# Substitutions in a minibinder against Nocardia MspA

The target is the MspA protein of Nocardia, or possibly one domain of it.

Target sequence: MTIQLTRLAASAALASAAIVAGAGQAAADPGSVAIDGNMQVLGMNVLHIDAQGTGDGPATGTYVASGRLGNMPLPVRVTGPVTCLTINGNTVSLIYPITTAEPVMMFAPDSMAIQITVTKGINGEPNRIGYGIPMPTTSFSGCQPGPTPLIFDGTIDIN

Starting binder sequence: DDYYFFFDLRIIETEDGETVAIISYYAEDEDGNIYEVDIYIREDYVKIIIIDEEGNEYIYEFPKDDN

Predicted structure:
């Protein structure tokens, strides 16, 4: 079944707040994101994502995702709160602990979390996304943006 | 005896250099039967392998369409 290693989900996050953003007085201002669309692999929808978050480092919000195979829904769905949000220009990273998973969740609610990163396309470029593997929620130290190699077909609203 | 319902997405490169995405999960039908579902997404087609509790394989292949 497994042939090779899964994709690297680099949360090579140097931790913690957008404090590293350098010389500016707006480092503490909260930002927000709303995401609605499909993550694609090889031209095919594989995950529909509907998420929104507000914060700068610590964050609030909601995340809902469900499996897809093109236009066909798959019987998998996860939900959870957004707890970390980092905005860097047109790139947004967020973490959501998994509160519910269907059809069955084999771990305690909130014990595992996923980090995603989205990049809003500019000048006709497509939106992009990177999808992290589930990791223990306590293993994250912030949510610094990671790579976004996949197409995201949908909307990314950054404010 | 624990069943894992796990949505796993892996992207690999074959020995021939082809990119393949693999989606794996376990599903349950309305009668409680458990199936392993493996979906191989390739450049030109999708292959789905469904494996029942007795180990029987059901293989479906179809060309990819634009979404």
């Amino acid at each position: 079944m497994t042939i090779q290693l899964t994709r690297l989900a680099a949360s090579a996050a140097l931790a913690s707040a957008a404090i590293v953003a350098g010389a500016g007085q707006a480092a503490a201002d909260p930002g927000s994101v709303a995401i609605d669309g499909n993550m694609q692999v090889l031209g095919m929808n594989v995950l529909h994502i509907d998420a929104q978050g507000t914060g700068d480092g610590p964050a609030t919000g909601t995340y809902v995702a469900s499996g897809r195979l093109g236009n066909m829904p798959l019987p998998v769905r996860v939900t959870g709160p957004v707890t970390c949000l980092t905005i860097n220009g047109n790139t947004v990273s967020l973490i959501y602990p998994i509160t519910t998973a269907e059809p069955v969740m084999m771990f305690a609610p909130d014990s595992m979390a996923i980090q995603i990163t989205v990049t809003k396309g500019i000048n006709g470029e497509p939106n992009r996304i990177g999808y992290g593997i589930p990791m223990p929620t306590t293993s994250f130290s912030g949510c610094q943006p990671g790579p976004t190699p996949l197409i995201f077909d949908g909307t990314i609203d950054i404010n | 005896d624990d069943y894992y319902f796990f949505f796993d997405l892996r992207i690999i490169e074959t020995e021939d250099g082809e990119t393949v995405a693999i989606i794996s999960y376990y599903a349950e039908d309305e009668d409680g039967n458990i199936y392993e579902v493996d979906i191989y997404i390739r450049e030109d087609y999708v292959k789905i392998i469904i494996i029942d509790e007795e180990g029987n394989e059901y293989i479906y292949e179809f060309p990819k369409d634009d979404n």

All structures and binding outcomes described here are computed rather than measured.

## Y to P at position 3

Y to P at position 3 is a probable wash for predicted binding. The binder's Y3, in a loop, has no steady target contact, and P3 only grazes the target's M106. The pose shifts: binder F6 and L9 gain target V78 and V41, respectively, while binder F5 leaves target P103 and V104 and binder I39 leaves target L74. These changes may cancel, and the starting sequence remains the working design.

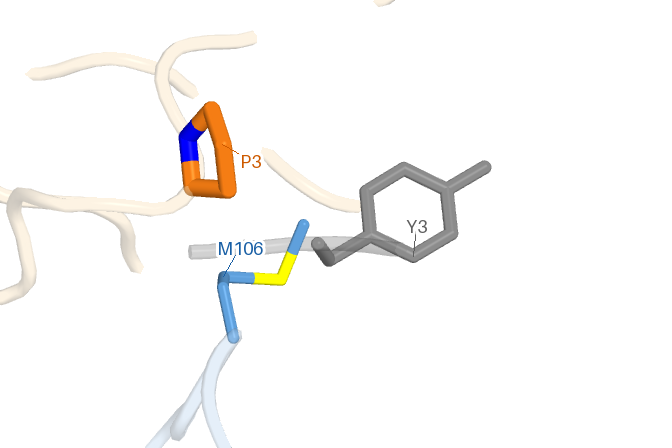
Y to P at position 3 near target M106, with the old binder laid onto the new pose, the old side chain gray, the new one orange and the target blue. Here and below, any dashes link polar atoms that lie close in one sampled model; only those that persist from model to model count as bonds in the text.

## T to I at position 19, Y to F at position 25 and N to D at position 33

With these three substitutions, predicted engagement with the target remains steady. On the binder's second strand, I19 rests on target L42 as T19 does, and F25 keeps the tyrosine's contacts with target P75 and V76 while adding L74. Neither side chain at binder position 33 holds a steady contact. The pose shifts and binder Y3 reaches target M106, but the extra packing brings no evident advantage, and nothing is retained.

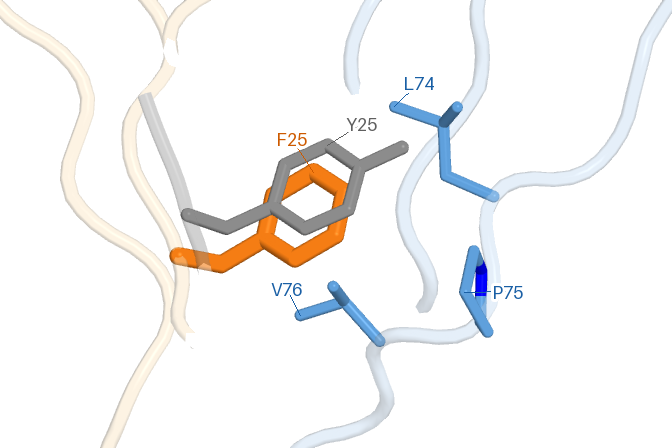
Y to F at position 25, with target L74, P75 and V76.

## F to Y at position 7

With F to Y at position 7, the binder is expected to hold the target about as well as the working design. Both rings, on the first strand, lie against target L47 and V76, and the tyrosine adds a hydrogen bond to the backbone of target V46. In the shifted pose, binder F6 gains target V78, but binder F5 loses target P103 and V104 and binder I11 loses target L150. Those losses may offset the new bond. The substitution is not adopted here.

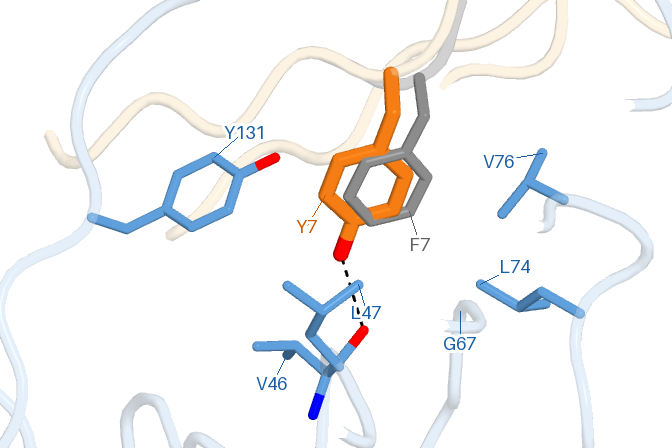
F to Y at position 7, with target V46, L47, G67, L74, V76 and Y131.

## F to P at position 6, F to Y at position 7 and A to D at position 27

This form is predicted to perform better than the working design. Whereas binder F6 only brushes target P134, P6 settles against target V78, A101 and F107. Binder Y7 again bonds to the backbone of target V46, and now packs against Y131 as well as L47 and V76. Binder D27 lightly touches target P75 and P103, where the alanine has no steady contact. As the pose shifts, binder F5 exchanges target P103 and V104 for M112 and P134.

Proline restricts the backbone and may shape the loop to suit this hydrophobic surface. Since Y7 alone makes little difference, the gain seems to need at least one of its companions, though neither is isolated. All three enter the working design.

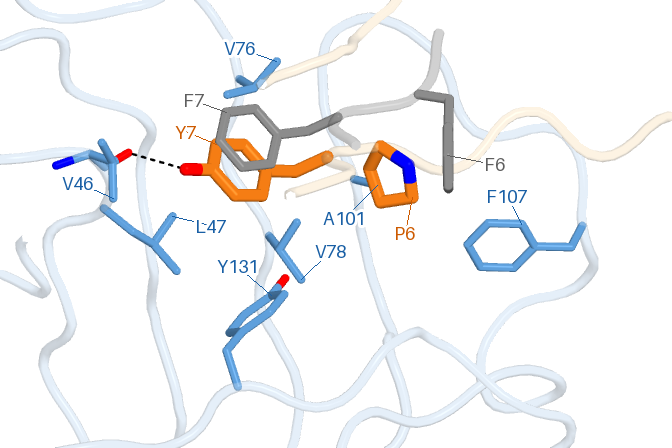
F to P at position 6 and F to Y at position 7, with target V46, L47, V76, V78, A101, F107 and Y131.

## A to L at position 21

A to L at position 21 is a large predicted loss for binding. The binder's A21, on the second strand, sits against target V41, whereas the leucine variant cannot be placed on the target with confidence. There are thus no reliable new contacts to compare, but a plausible inference is that the site has room for a methyl group and little more. Alanine stays.

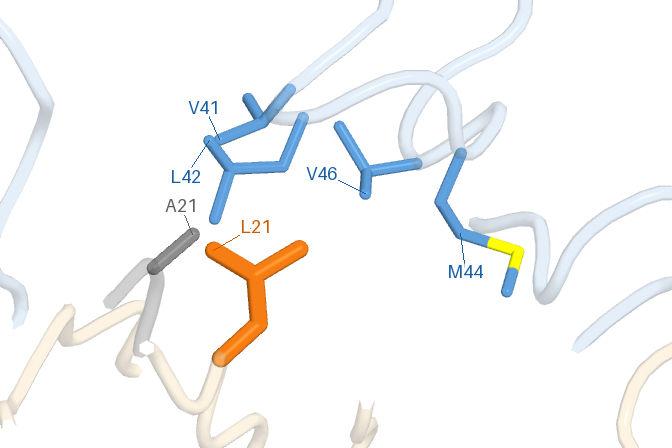
A to L at position 21, with target V41, L42, M44 and V46.

## Y to M at position 7

Introducing Y to M at position 7 lowers predicted binding. Methionine still reaches target L47 and V76, but gives up the contact with Y131 and the hydrogen bond to the V46 backbone. Binder Y4, F5 and I11 also lose target V104, M112 and L150, respectively. A flexible chain without a hydroxyl appears to anchor this region less well, so tyrosine is kept.

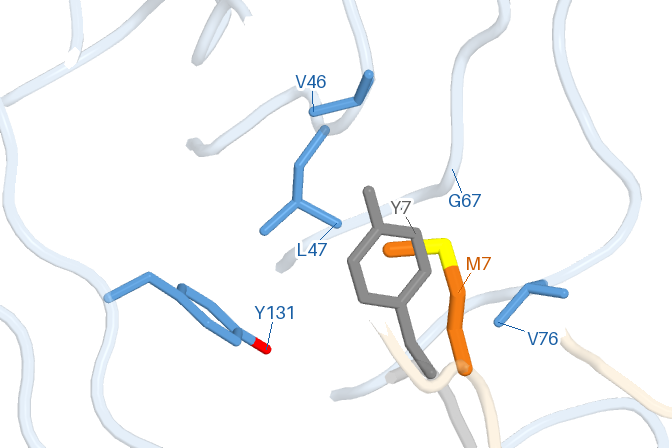
Y to M at position 7, with target V46, L47, G67, V76 and Y131.

## D to Y at position 8, Y to F at position 26 and K to F at position 64

Together these substitutions are a probable impairment of modelled binding, and the pose shifts. Binder Y8 lies against target I133 and P134, where the aspartate only skims I133. Binder F26 packs on target V104, which the tyrosine merely approaches. In a loop near the binder's C terminus, F64 preserves the lysine's contact with target M44 but cannot donate its hydrogen bond to the L42 backbone. That loss may outweigh the added packing, although the effects cannot be separated. The set is discarded.

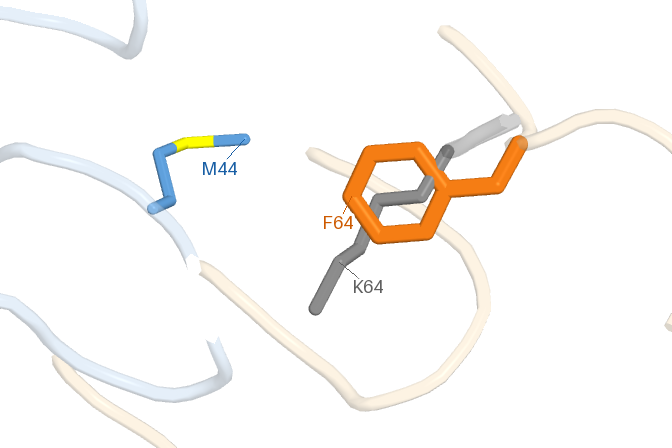
K to F at position 64 beside target M44, with the old binder laid onto the new pose.

## K to R at position 64

With K to R at position 64, predicted engagement intensifies. Arginine, like lysine, bonds to the backbone of target L42 and lies along M44, while binder Y4 loses target V104. The contacts do not explain the gain, though the guanidinium group may offer better hydrogen-bond geometry. R64 joins the working design.

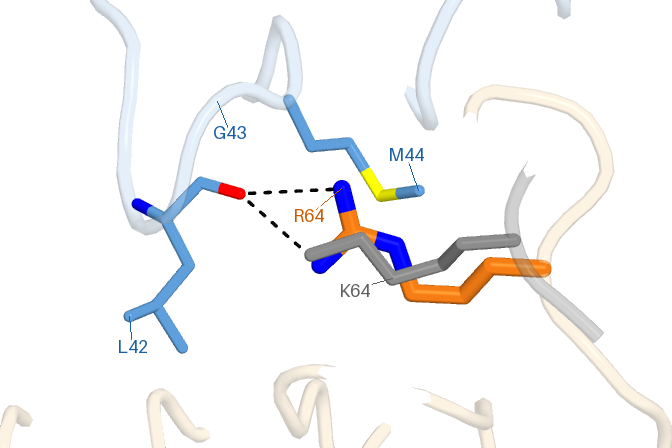
K to R at position 64, with target L42, G43 and M44.

## D to S at position 66

The variant with D to S at position 66 is expected to bind much like the working design. Neither side chain at this loop position makes steady contact with the target, which probably explains the indifference. Binder V46 gains a contact with target L69 to no apparent effect, and D66 remains.

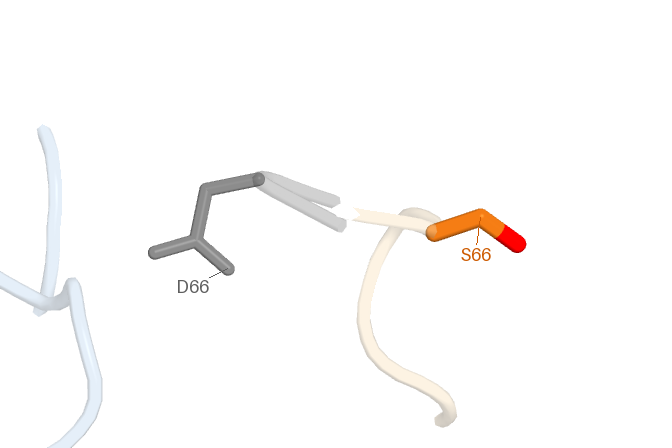
D to S at position 66, with the old binder laid onto the new pose and no target residue near enough to draw.

## L to M at position 9, I to P at position 11 and R to T at position 64

This form is predicted to perform far worse than the working design. Binder position 9 trades target M39 for L47 and Y131, P11 keeps target L150 but loses V41, and T64 keeps target M44 without the bond to L42. The shifted pose brings binder R10, Y25 and I41 onto target I133, P103 and V46, respectively. However, binder P6 leaves target F107, and binder Y7 loses both L47 and its bond to the target's V46 backbone.

Proline lacks an amide hydrogen and may distort the first strand, while threonine is probably too short to replace arginine. The blame cannot be apportioned, and none is kept.

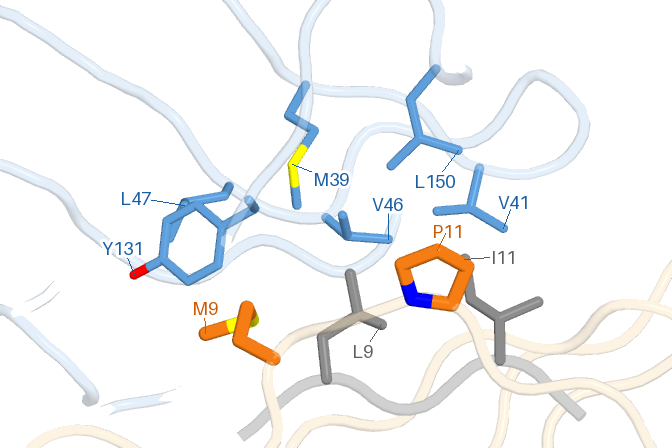
L to M at position 9 and I to P at position 11, with target M39, V41, V46, L47, Y131 and L150.

## Y to F at position 25

Tested alone, Y to F at position 25 leaves predicted binding essentially unchanged. Phenylalanine covers target P75 and V76, as tyrosine does, and adds L74. The ring therefore seems to do the work on this nonpolar patch, with the hydroxyl dispensable. The working design keeps Y25.

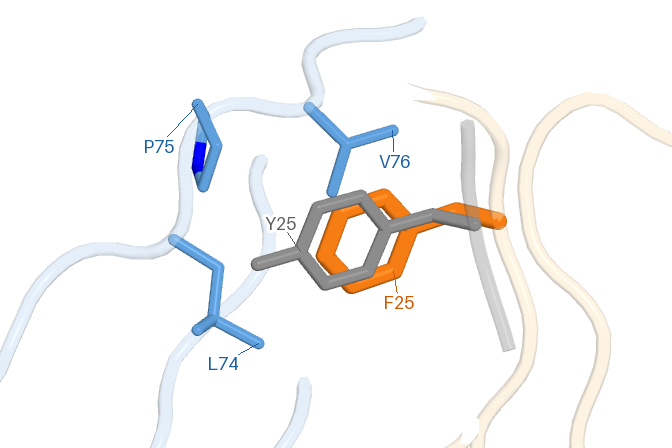
Y to F at position 25, with target L74, P75 and V76.

## Y to W at position 7

Introducing Y to W at position 7 is expected to weaken binding. Tryptophan retains target L47, V76 and Y131 and adds packing on M39 and V46, but the hydrogen bond to the V46 backbone disappears. As with methionine, hydrophobic contact apparently cannot replace the fit and hydroxyl of tyrosine in this design, and Y7 stays.

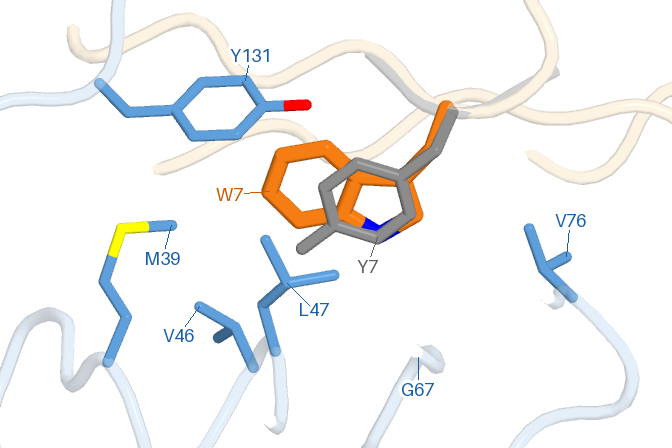
Y to W at position 7, with target M39, V46, L47, G67, V76 and Y131.

## F to L at position 5

F to L at position 5 is probably neutral for modelled binding. The smaller side chain in the binder's loop keeps target P134 and lets go of M112, suggesting that the latter contact contributes little. F5 is retained.

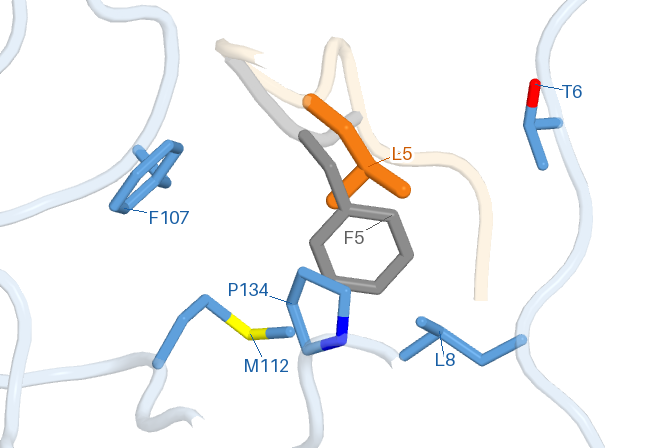
F to L at position 5, with target T6, L8, F107, M112 and P134.

## I to A at position 34

With I to A at position 34, predicted engagement fades sharply. The isoleucine, on the binder's third strand, rests on target M106, while alanine makes no steady contact. The pose shifts, and although binder F5 gains target V78, binder P6 and Y7 lose target F107 and Y131, respectively. The larger side chain may brace the neighbouring interface as well as making its own contact. I34 stays.

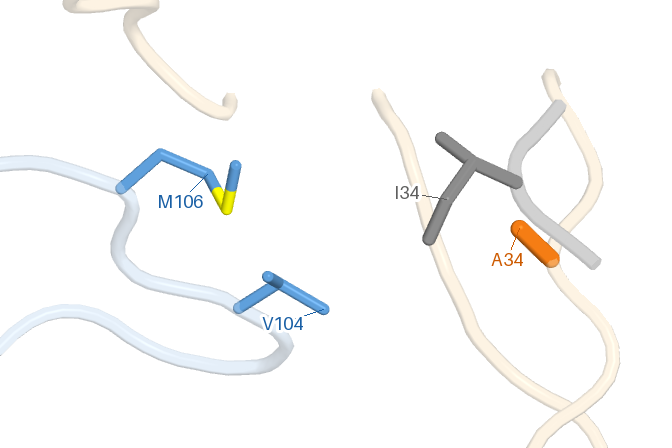
I to A at position 34, with target V104 and M106.

## Y to V at position 25, D to F at position 27 and D to Y at position 66

This variant is predicted to bind far more loosely than the working design. Binder V25 keeps target V76 but loses P75. Binder F27 packs on P75 instead, replacing the aspartate's faint contacts with target P75, P103 and V104, and position 66 still has no steady contact. Removing the ring at position 25 is a plausible cause, given that phenylalanine is tolerated, but it is not isolated. All three are dropped.

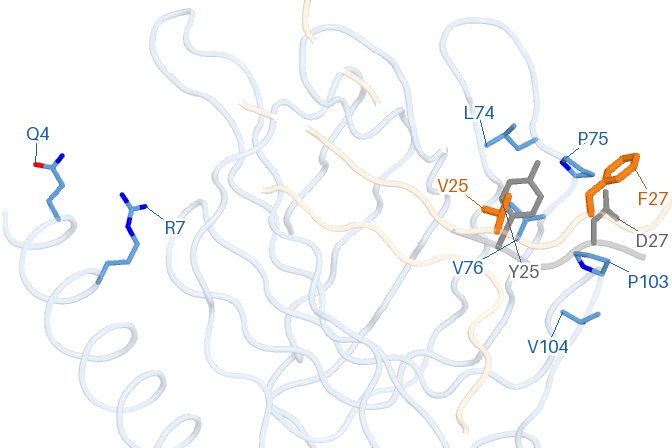
Y to V at position 25 and D to F at position 27, with target Q4, R7, L74, P75, V76, P103 and V104.

## E to V at position 28

The form with E to V at position 28 outperforms the working design in the predictions. Glutamate, on the binder's second strand, only grazes target P103 and V104, and valine only P103, so the contacts offer little explanation. Valine may help by favoring strand conformation or by removing a charge beside a nonpolar loop. V28 is carried forward.

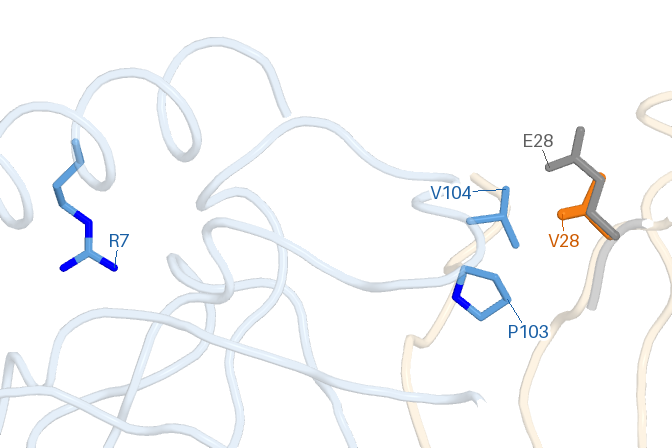
E to V at position 28, with target R7, P103 and V104.

## D to L at position 8

D to L at position 8 is a predicted gain for binding. The aspartate on the binder's first strand just brushes target I133 and P134, whereas leucine packs against I133. A nonpolar side chain presumably suits this surface better than a carboxylate, even though binder I11 loses target V41. Tyrosine also packs here, but its unfavorable result comes alongside other substitutions. L8 enters the working design.

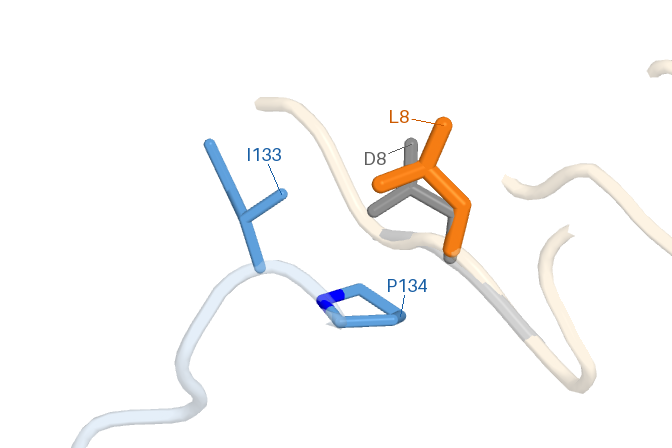
D to L at position 8, with target I133 and P134.

## P to I at position 6, T to V at position 19 and I to L at position 34

Introducing these substitutions greatly lowers predicted binding. Binder I6 meets target V78 and A101 in place of the I98, F107 and P134 that proline contacts in the working design. Binder V19 keeps target L42, and binder L34 keeps target V104 and M106. In the shifted pose, binder I11 regains target V41, but binder Y7 loses a backbone hydrogen bond to target Y131, and binder L9 and V28 lose target Y131 and P103, respectively. Position 6 changes partners most, making the loss of proline a likely but unproven cause. None is adopted.

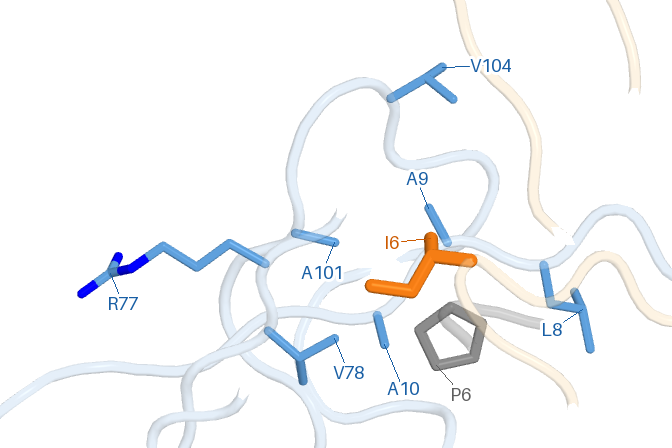
P to I at position 6, with target L8, A9, A10, R77, V78, A101 and V104.

## The final design

The best design carries P6, Y7, L8, D27, V28 and R64. It is predicted to bind far better than the starting sequence, with a confidently modelled interface.

Final binder sequence: DDYYFPYLLRIIETEDGETVAIISYYDVDEDGNIYEVDIYIREDYVKIIIIDEEGNEYIYEFPRDDN

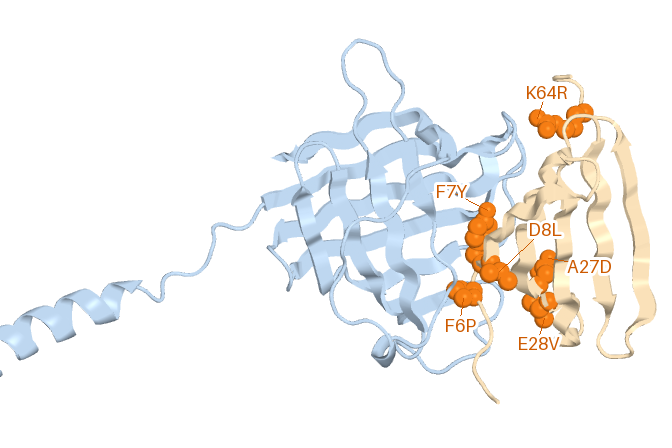
The final complex, with the target pale blue, the binder pale orange and the side chains that differ from the start as orange spheres.

## What the target favors

The predictions favor a largely hydrophobic face secured by hydrogen bonds to the target's backbone. Binder Y7 is central, packing on target L47, V76 and Y131 and bonding to V46 and Y131. Beside it, the favored binder has proline at position 6 against target I98, F107 and P134, and leucine at position 8 against I133. Arginine is preferred to lysine at position 64, where it meets target L42 and M44.

Binder position 21 appears to need a small side chain against target V41, position 25 an aromatic ring over L74 to V76, and position 34 a sizeable aliphatic group against V104 and M106. Valine is favored over glutamate at position 28. Binder L9, I11, T19, I23, I39, I41 and V46 complete the packing, although none is tested alone, while positions 3, 5 and 66 tolerate the single substitutions tried.

The predictions argue against bulk at binder position 21, truncation at 34, and methionine or tryptophan at 7. Less certainly, they discourage proline within the first strand, replacing P6, and losing the hydrogen bond at position 64. Added contact alone does not reliably improve predicted binding, particularly when it costs a hydrogen bond to the target's backbone.